# Mutational analysis of an antibody Fv against small protein A

Target, small protein A (TmRNA-binding): MRYLFMIVVMLFITGCSSMTKENYDKLHVGMTYTEVRDIFGKANHCDSFIGMRDCMWGDETQYIKIKFVDDKVMLTSSKGLK

Starting Fv: VH: QVQLVQSGAEVKKPGSSVKVSCKASGGSIIDLALSWVRQAPGQGLEWMGWILPEYSVTNYAQKFQGRVIITADESSNTAYMELNSLKSEDTAVYYCAKFYRDTDYSGDNYSDNAFDIWGQGTMVTVSS VL: DIVLTQTPLSLPVSLGDQASISCRSSQSLVDEDFYSGVHWYLQKPGQSPKLLIYKNSKRFSGVPDRFSGSGSGTDFTLKISRVEAEDLGVYFCSQTDASHRITFGAGTKLELK

Modelled complex:
């Protein structure tokens, strides 16, 4: 029981290393969702409406937000990246 | 509530073009996502393409690529579907339809892409 | 392109019967980065299609609770618990793929015996 709890805690700790200012600066208009996923992994949440997606990585204190139109980056914003 | 009203029936000759209009009311077309779907007599529904008017982005079914042009005009609140090089097999009722955006969706990446509002349909007959 | 296969193509019923209509997709509608459901429409004679069920099982506003949808993966079902005369017409399933392109099933005609 104790070992299972420690393994779960360690897995959560290792999940956030890609959210850096250096990686954010790789983003540009026209990138595909797949190209973005290759940098940041799967988004924590996306709201999808036909050819539009509004995706977020991270949480309210440290995030990357990207709007995709027709699978292409249209707008990006971030907060709290190092 | 949004309503979609289409232009009247048309009779066309093979090789000509048709342009069907779809006027929105109860909302601005720039805020909608719209699709065109046709139905040949006694047949099923066939998707032709959609438009996101805010971004002027279109997506066409492979079958119609190069023959169909879908546009929207914000000033008249009207979308258009133009089909070129008409053939007798293009005889159909042409519908415009609005995509439904479900605000109750929770975060498992499920896409909103159903049609909640349809125009009344426009019969286009192609005969020699 | 994803093909949706509807069965049966014609479903004769008596009023009050339970009806069940199947829609099978040629591939899963869920993958790593894209989740889409099957939607169901009814087209009555001389009318435009009307949305009944979206995202597999969600009933659209104003649709009676005798309509229910279920399914996952590649197999989807629309059920009508007690058929009424206003339910007669052609039922279509539809889906949207990861490239945001849409296909319909061929339709199932619900008609009186």
């Amino acid at each position: 029981m104790r070992y299972l709890f420690m393994i779960v805690v360690m897995l959560f700790i290792t999940g956030c290393s890609s959210m850096t200012k250096e990686n954010y600066d790789k983003l540009h208009v026209g990138m595909t969702y797949t190209e973005v996923r290759d940098i940041f992994g799967k988004a924590n949440h996306c709201d999808s409406f036909i050819g539009m997606r509004d995706c977020m990585w991270g949480d309210e204190t440290q995030y990357i937000k990207i709007k995709f139109v027709d699978d292409k980056v249209m707008l990006t914003s971030s907060k709290g990246l190092k | 509530q949004v309503q979609l009203v289409q232009s009247g029936a048309e009779v066309k000759k093979p090789g000509s073009s048709v342009k069907v209009s779809c006027k929105a009311s109860g909302g601005s077309i720039i805020d909608l996502a719209l699709s065109w779907v046709r139905q040949a007599p006694g047949q099923g529904l066939e998707w032709m393409g959609w438009i996101l008017p805010e971004y002027s982005v279109t997506n066409y079914a492979q079958k119609f690529q190069g023959r169909v042009i879908i546009t929207a005009d914000e000033s008249s609140n009207t979308a258009y579907m133009e089909l070129n090089s008409l053939k007798s097999e293009d005889t159909a009722v042409y519908y415009c339809a609005k995509f439904y955006r479900d605000t109750d969706y929770s975060g498992d990446n499920y896409s909103d892409n159903a049609f909640d509002i349809w125009g009344q349909g426009t019969m286009v007959t192609v005969s020699s | 392109d994803i093909v949706l296969t509807q069965t049966p193509l014609s479903l004769p019923v008596s009023l009050g019967d339970q009806a069940s209509i199947s829609c099978r997709s040629s591939q899963s509608l869920v993958d790593e980065d894209f989740y889409s459901g099957v939607h169901w429409y009814l087209q009555k004679p001389g009318q435009s299609p009307k949305l009944l069920i979206y995202k597999n099982s969600k009933r659209f506003s104003g649709v009676p609770d005798r309509f229910s949808g279920s399914g996952s993966g590649t197999d989807f079902t629309l059920k009508i618990s007690r058929v009424e005369a206003e339910d007669l017409g052609v039922y279509f399933c539809s889906q949207t793929d990861a490239s945001h392109r849409i296909t319909f099933g061929a339709g199932t005609k619900l008609e009186l015996k």

The site centers on target S48–R53, where I50 and G51 form a turn between two strands. Heavy CDR-H3 meets target S48–I50, heavy CDR-H2 covers the turn and nearby V69 and D70, and light CDR-L1 reaches the target helix bearing Y33 and R37. Numbering is sequential along each chain.

All structures and binding changes here are computational predictions, not experimental observations. Each variant is compared with its parent, the best design so far.

## Heavy F99H/S111I/F115L

Heavy F99H/S111I/F115L leaves predicted affinity about level, and the parent stays. Histidine lies against target F49 and I50 as phenylalanine does, suggesting that either flat ring fits. Heavy I111 only grazes the target, and heavy 115 makes no lasting contact in either form.

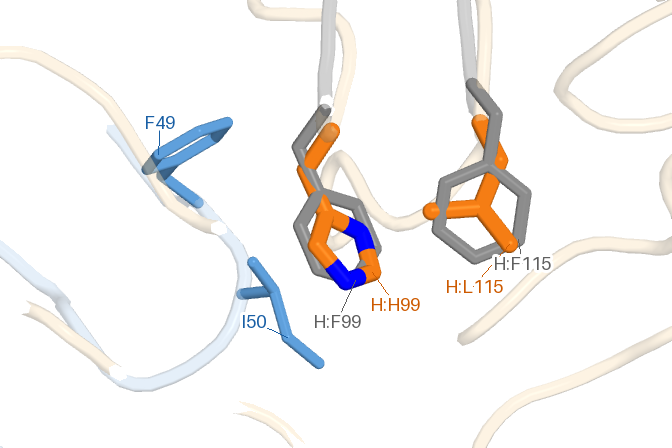
Heavy F99H/F115L with target F49 and I50; old side chains are gray, new ones orange and target residues blue. Each close-up shows one of several predicted models, with close polar atoms joined by dashes; the text counts only contacts that most of the models share.

## Heavy V57A and light E32D/T96A

Predicted affinity falls with heavy V57A and light E32D/T96A, which are discarded. Heavy A57 gives up valine's packing against target V69 and D70, light D32 loses the salt bridge to target R37, and light A96 no longer brushes target I50. Shorter reach may explain the decline, though no mutation is isolated.

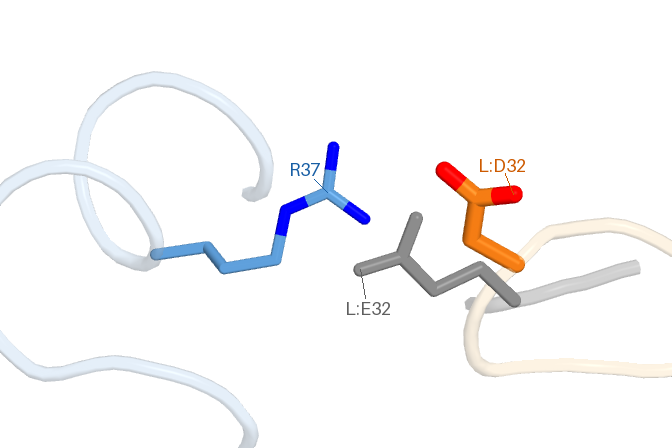
Light E32D with target R37.

## Heavy F99H/Y100F

Heavy F99H/Y100F makes little difference to predicted affinity and is not adopted. Heavy H99 again preserves contact with target F49 and I50. Heavy 100 only skims target F49 with either ring, so its hydroxyl appears dispensable.

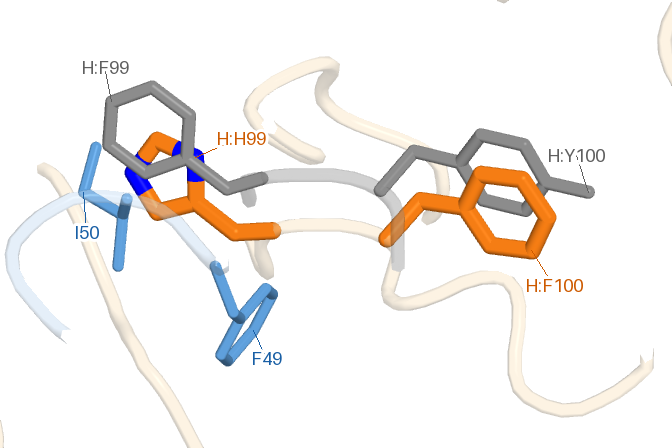
Heavy F99H/Y100F with target F49 and I50.

## Heavy F99I/D112F

With heavy F99I/D112F, the Fv is far less likely to bind, by the model, and the parent stands. In the parent, heavy F99 rests against target F49 and I50, while heavy D112 pairs its backbone with target S48 and I50. The variant cannot be placed reliably. Losing the ring or crowding the backbone pairing could be responsible.

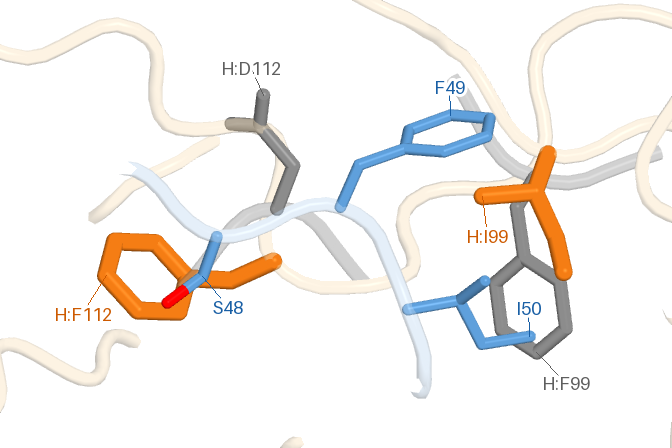
Heavy F99I/D112F with target S48, F49 and I50.

## Heavy F99H and light E32P/T96V

Predicted affinity holds steady with heavy F99H and light E32P/T96V, so the parent remains. Heavy H99 keeps its packing, and light V96 loses a marginal contact. Light P32 forfeits both the salt bridge to target R37 and the backbone hydrogen bond to K42. These may be dispensable, or offset by a new hydrogen bond from the heavy G107 backbone to target D47.

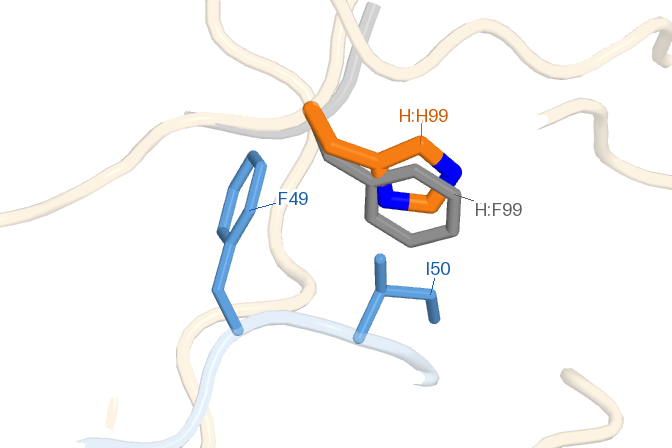
Heavy F99H with target F49 and I50.

## Light E32D/H100D

Light E32D/H100D raises predicted affinity and becomes the parent. Light D32 keeps the backbone hydrogen bond to target K42 but loses the R37 salt bridge. Light D100 stays against target I50 without histidine's hydrogen bond, while light D33 trades a hydrogen bond with target R53 for one with Y33. These contacts do not readily explain the gain, although added negative charge near target R53 may help.

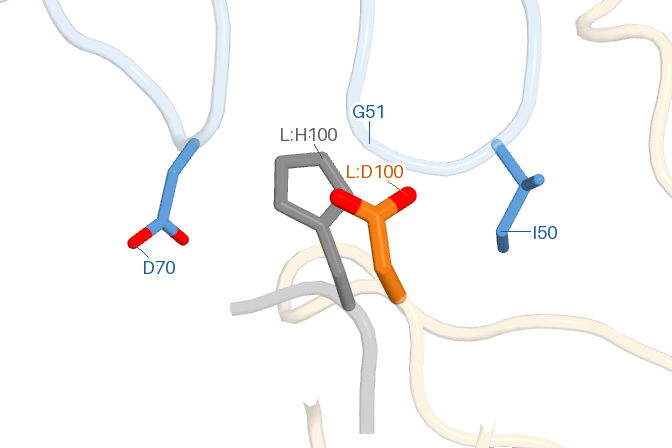
Light H100D with target I50, G51 and D70.

## Heavy F99R and light T96N

Predicted affinity falls steeply with heavy F99R and light T96N, and both are dropped. No reliable complex emerges. Arginine would bring a charge to where the parent's ring meets hydrophobic target F49 and I50, a plausible penalty. Light N96, replacing a threonine that grazes target I50, may also contribute.

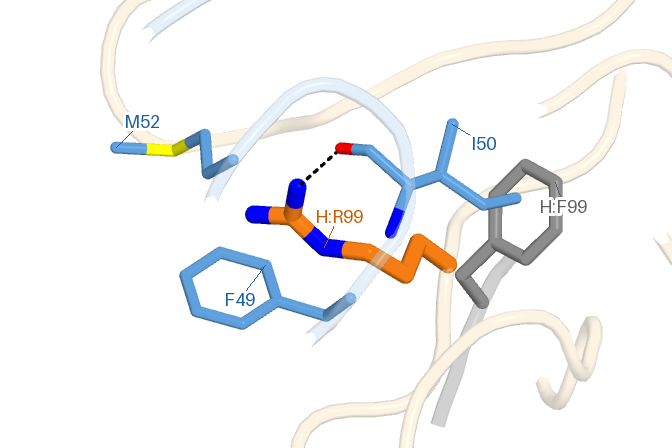
Heavy F99R with target F49, I50 and M52.

## Heavy R101A/Y105S

Heavy R101A/Y105S is about as likely to bind as the parent, by the model, and is not retained. Heavy A101 still contacts target F49 but lacks arginine's salt bridge to D54. Heavy S105 loses tyrosine's packing and hydrogen bond with target H45. These interactions seem to add little net benefit.

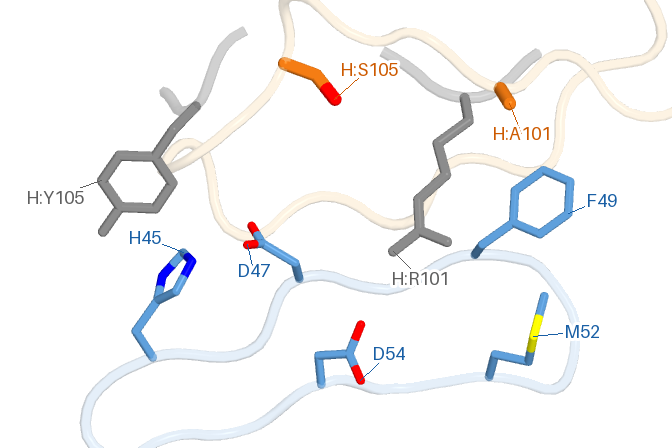
Heavy R101A/Y105S with target H45, D47, F49, M52 and D54.

## Heavy L52K/Y100W and light T96W

Heavy L52K/Y100W with light T96W sharply lowers predicted affinity and is rejected. The variant's binding geometry is uncertain. Lysine puts a charge where leucine covers target G51 and M52, and the tryptophans add bulk near target F49 and I50. Either change could disrupt the fit.

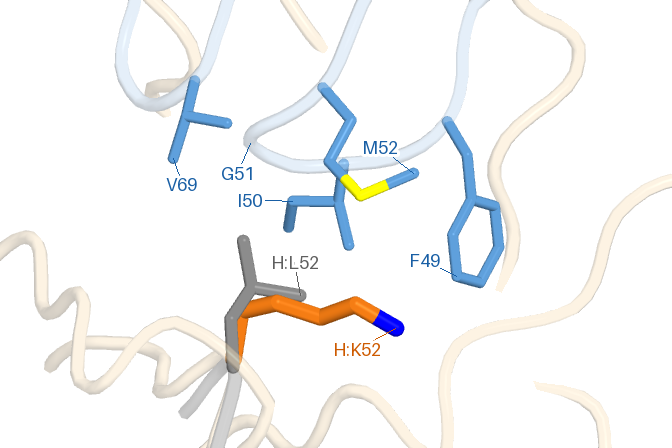
Heavy L52K with target F49–M52 and V69.

## Heavy S111I and light T96A

Predicted affinity rises with heavy S111I and light T96A, and both carry forward. Where serine makes only glancing contact, heavy I111 settles against target S48, F49 and R53. Light A96 remains marginal. Elsewhere, light F34 gains contact with target C55, and light D100 hydrogen-bonds to the target G51 backbone.

Added nonpolar packing is a reasonable explanation, but it appears to depend on context: in the first variant, the same isoleucine only grazes the target, with no overall gain.

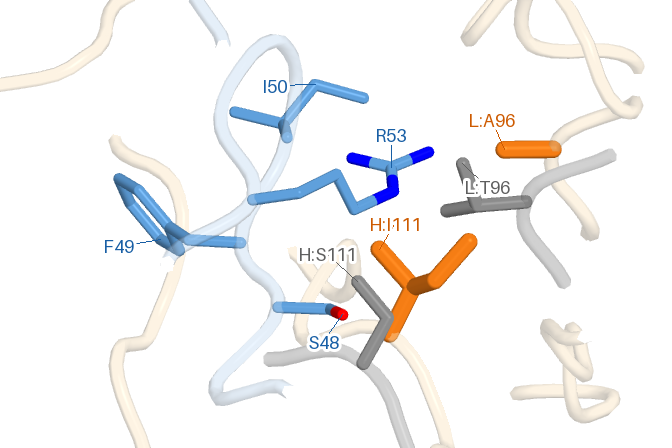
Heavy S111I and light T96A with target S48, F49, I50 and R53.

## Heavy F99H/D108G and light D97S

Heavy F99H/D108G with light D97S makes binding more likely, by the model, giving a new parent. Heavy H99 preserves the ring contacts. Heavy G108 now brushes target H45 and C46, and light S97 brushes target R53, where neither aspartate has a lasting contact. Hydrogen bonds form from heavy N109 to the target C46 backbone and from the light A98 backbone to target R53.

Since earlier variants with heavy F99H are neutral, the aspartate replacements may be what lets the loops settle, though neither is tested alone.

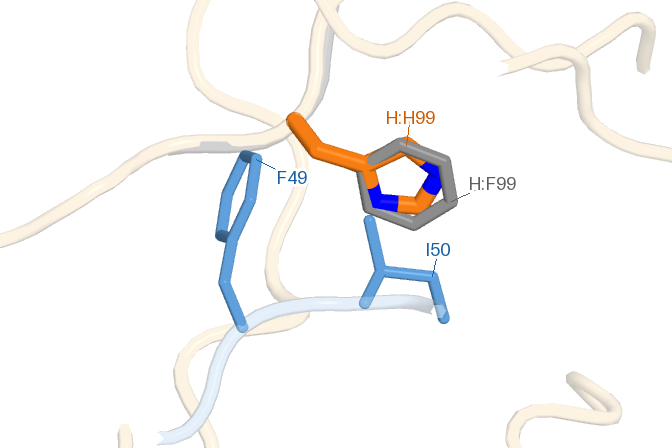
Heavy F99H with target F49 and I50.

## Heavy N59G/G108T

A large fall in predicted affinity follows heavy N59G/G108T, so the parent is kept. Heavy G59 loses a faint contact with target D70, and heavy T108 only skims target H45–D47. Farther along the loop, heavy I111 loses its packing with target F49 and R53, and heavy N113 with I50. Branched threonine may disfavor a loop shape that glycine permits, although heavy N59G could share the blame.

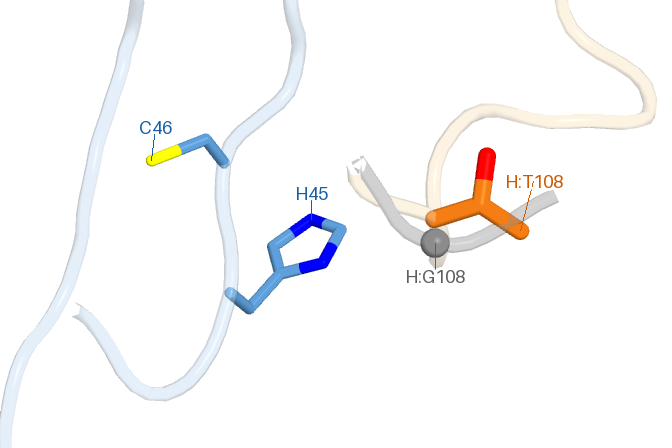
Heavy G108T with target H45 and C46.

## Heavy Y100S/N113T

Heavy Y100S/N113T is much less likely to bind, by the model, and is set aside. Heavy S100 still grazes target F49, and heavy T113 still meets I50. However, heavy I111 and D112 lose their packing against target F49, and the backbone bond between heavy D112 and target S48 disappears. The original residues probably help support the loop.

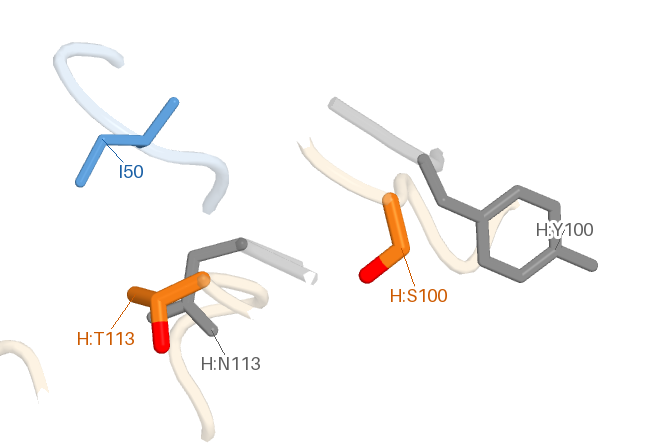
Heavy Y100S/N113T with target I50.

## Heavy L52F/D112E

With heavy L52F/D112E, predicted affinity drops greatly, and the parent is unchanged. The variant has no dependable placement, so any explanation is tentative. Phenylalanine may be too bulky for leucine's space beside target G51 and M52, or the longer glutamate may disturb backbone pairing with target S48 and I50 despite conserving charge.

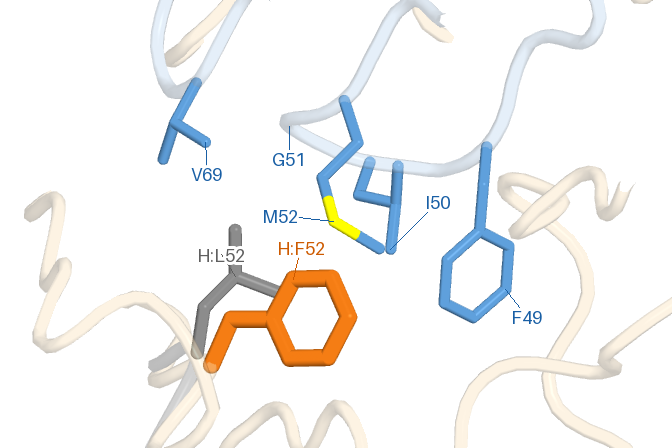
Heavy L52F, laid onto the parent's pose, with target F49–M52 and V69.

## Heavy Y110L/I111L

Heavy Y110L/I111L lowers predicted affinity and is not kept. Heavy L110 loses a slight contact with target S48. Heavy L111 merely brushes target S48 and R53 and leaves F49, while heavy D112 loses its backbone bond to target S48. Side-chain shape, beyond hydrophobicity, seems to matter here.

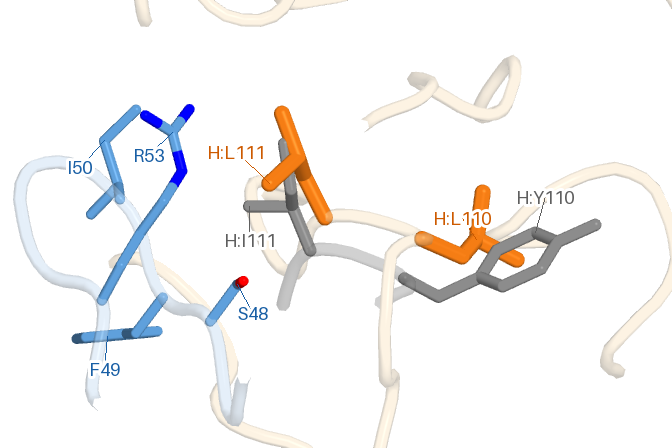
Heavy Y110L/I111L with target S48, F49, I50 and R53.

## Heavy Y100L/N113S

Predicted affinity falls far below the parent's with heavy Y100L/N113S, which is discarded. The parent's residues border target F49 and I50, but the variant yields no trustworthy contacts. The result again suggests a supporting role for this pair, without showing which matters more.

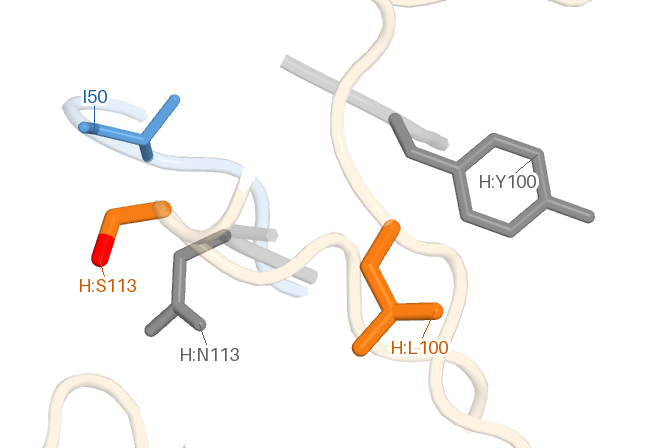
Heavy Y100L/N113S with target I50.

## Final design and target preferences

The best design carries heavy F99H/D108G/S111I and light E32D/T96A/D97S/H100D, and its predicted affinity is far above that of the starting Fv. In its confidently modelled interface, light D100 also forms a salt bridge with target R53.

Final Fv: VH: QVQLVQSGAEVKKPGSSVKVSCKASGGSIIDLALSWVRQAPGQGLEWMGWILPEYSVTNYAQKFQGRVIITADESSNTAYMELNSLKSEDTAVYYCAKHYRDTDYSGGNYIDNAFDIWGQGTMVTVSS VL: DIVLTQTPLSLPVSLGDQASISCRSSQSLVDDDFYSGVHWYLQKPGQSPKLLIYKNSKRFSGVPDRFSGSGSGTDFTLKISRVEAEDLGVYFCSQASASDRITFGAGTKLELK

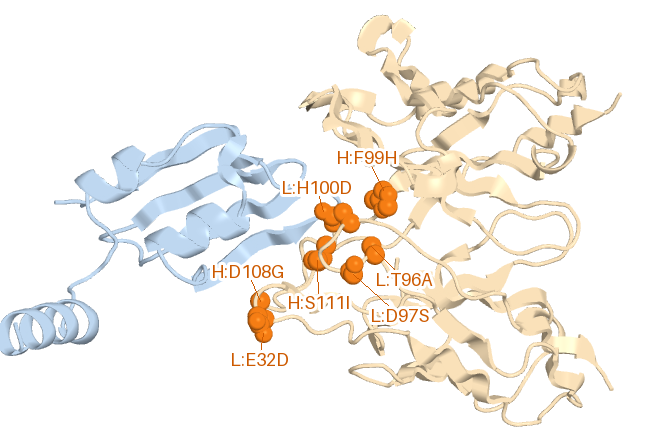
The final complex, with the target pale blue, the binder pale orange and side chains that differ from the start as orange spheres.

The predictions favor a snug, largely nonpolar enclosure of target F49–M52: phenylalanine or histidine at heavy 99, leucine at heavy 52 and isoleucine at heavy 111, with heavy D112 pairing along the target backbone. An aromatic residue at heavy 100, glycine at heavy 108 and asparagine at heavy 113 appear to support this arrangement, while heavy W50, Y55 and V57 extend it toward target V69 and D70. On the light chain, aspartates at 33 and 100 complement target R37 and R53, whereas salt bridges from light 32 and heavy 101 seem optional.

The predictions disfavor variants with lysine or phenylalanine at heavy 52, arginine or isoleucine at heavy 99, larger residues at heavy 112, or joint replacement of heavy Y100 and N113. Because all mutations come in combinations, each single-position preference remains an inference.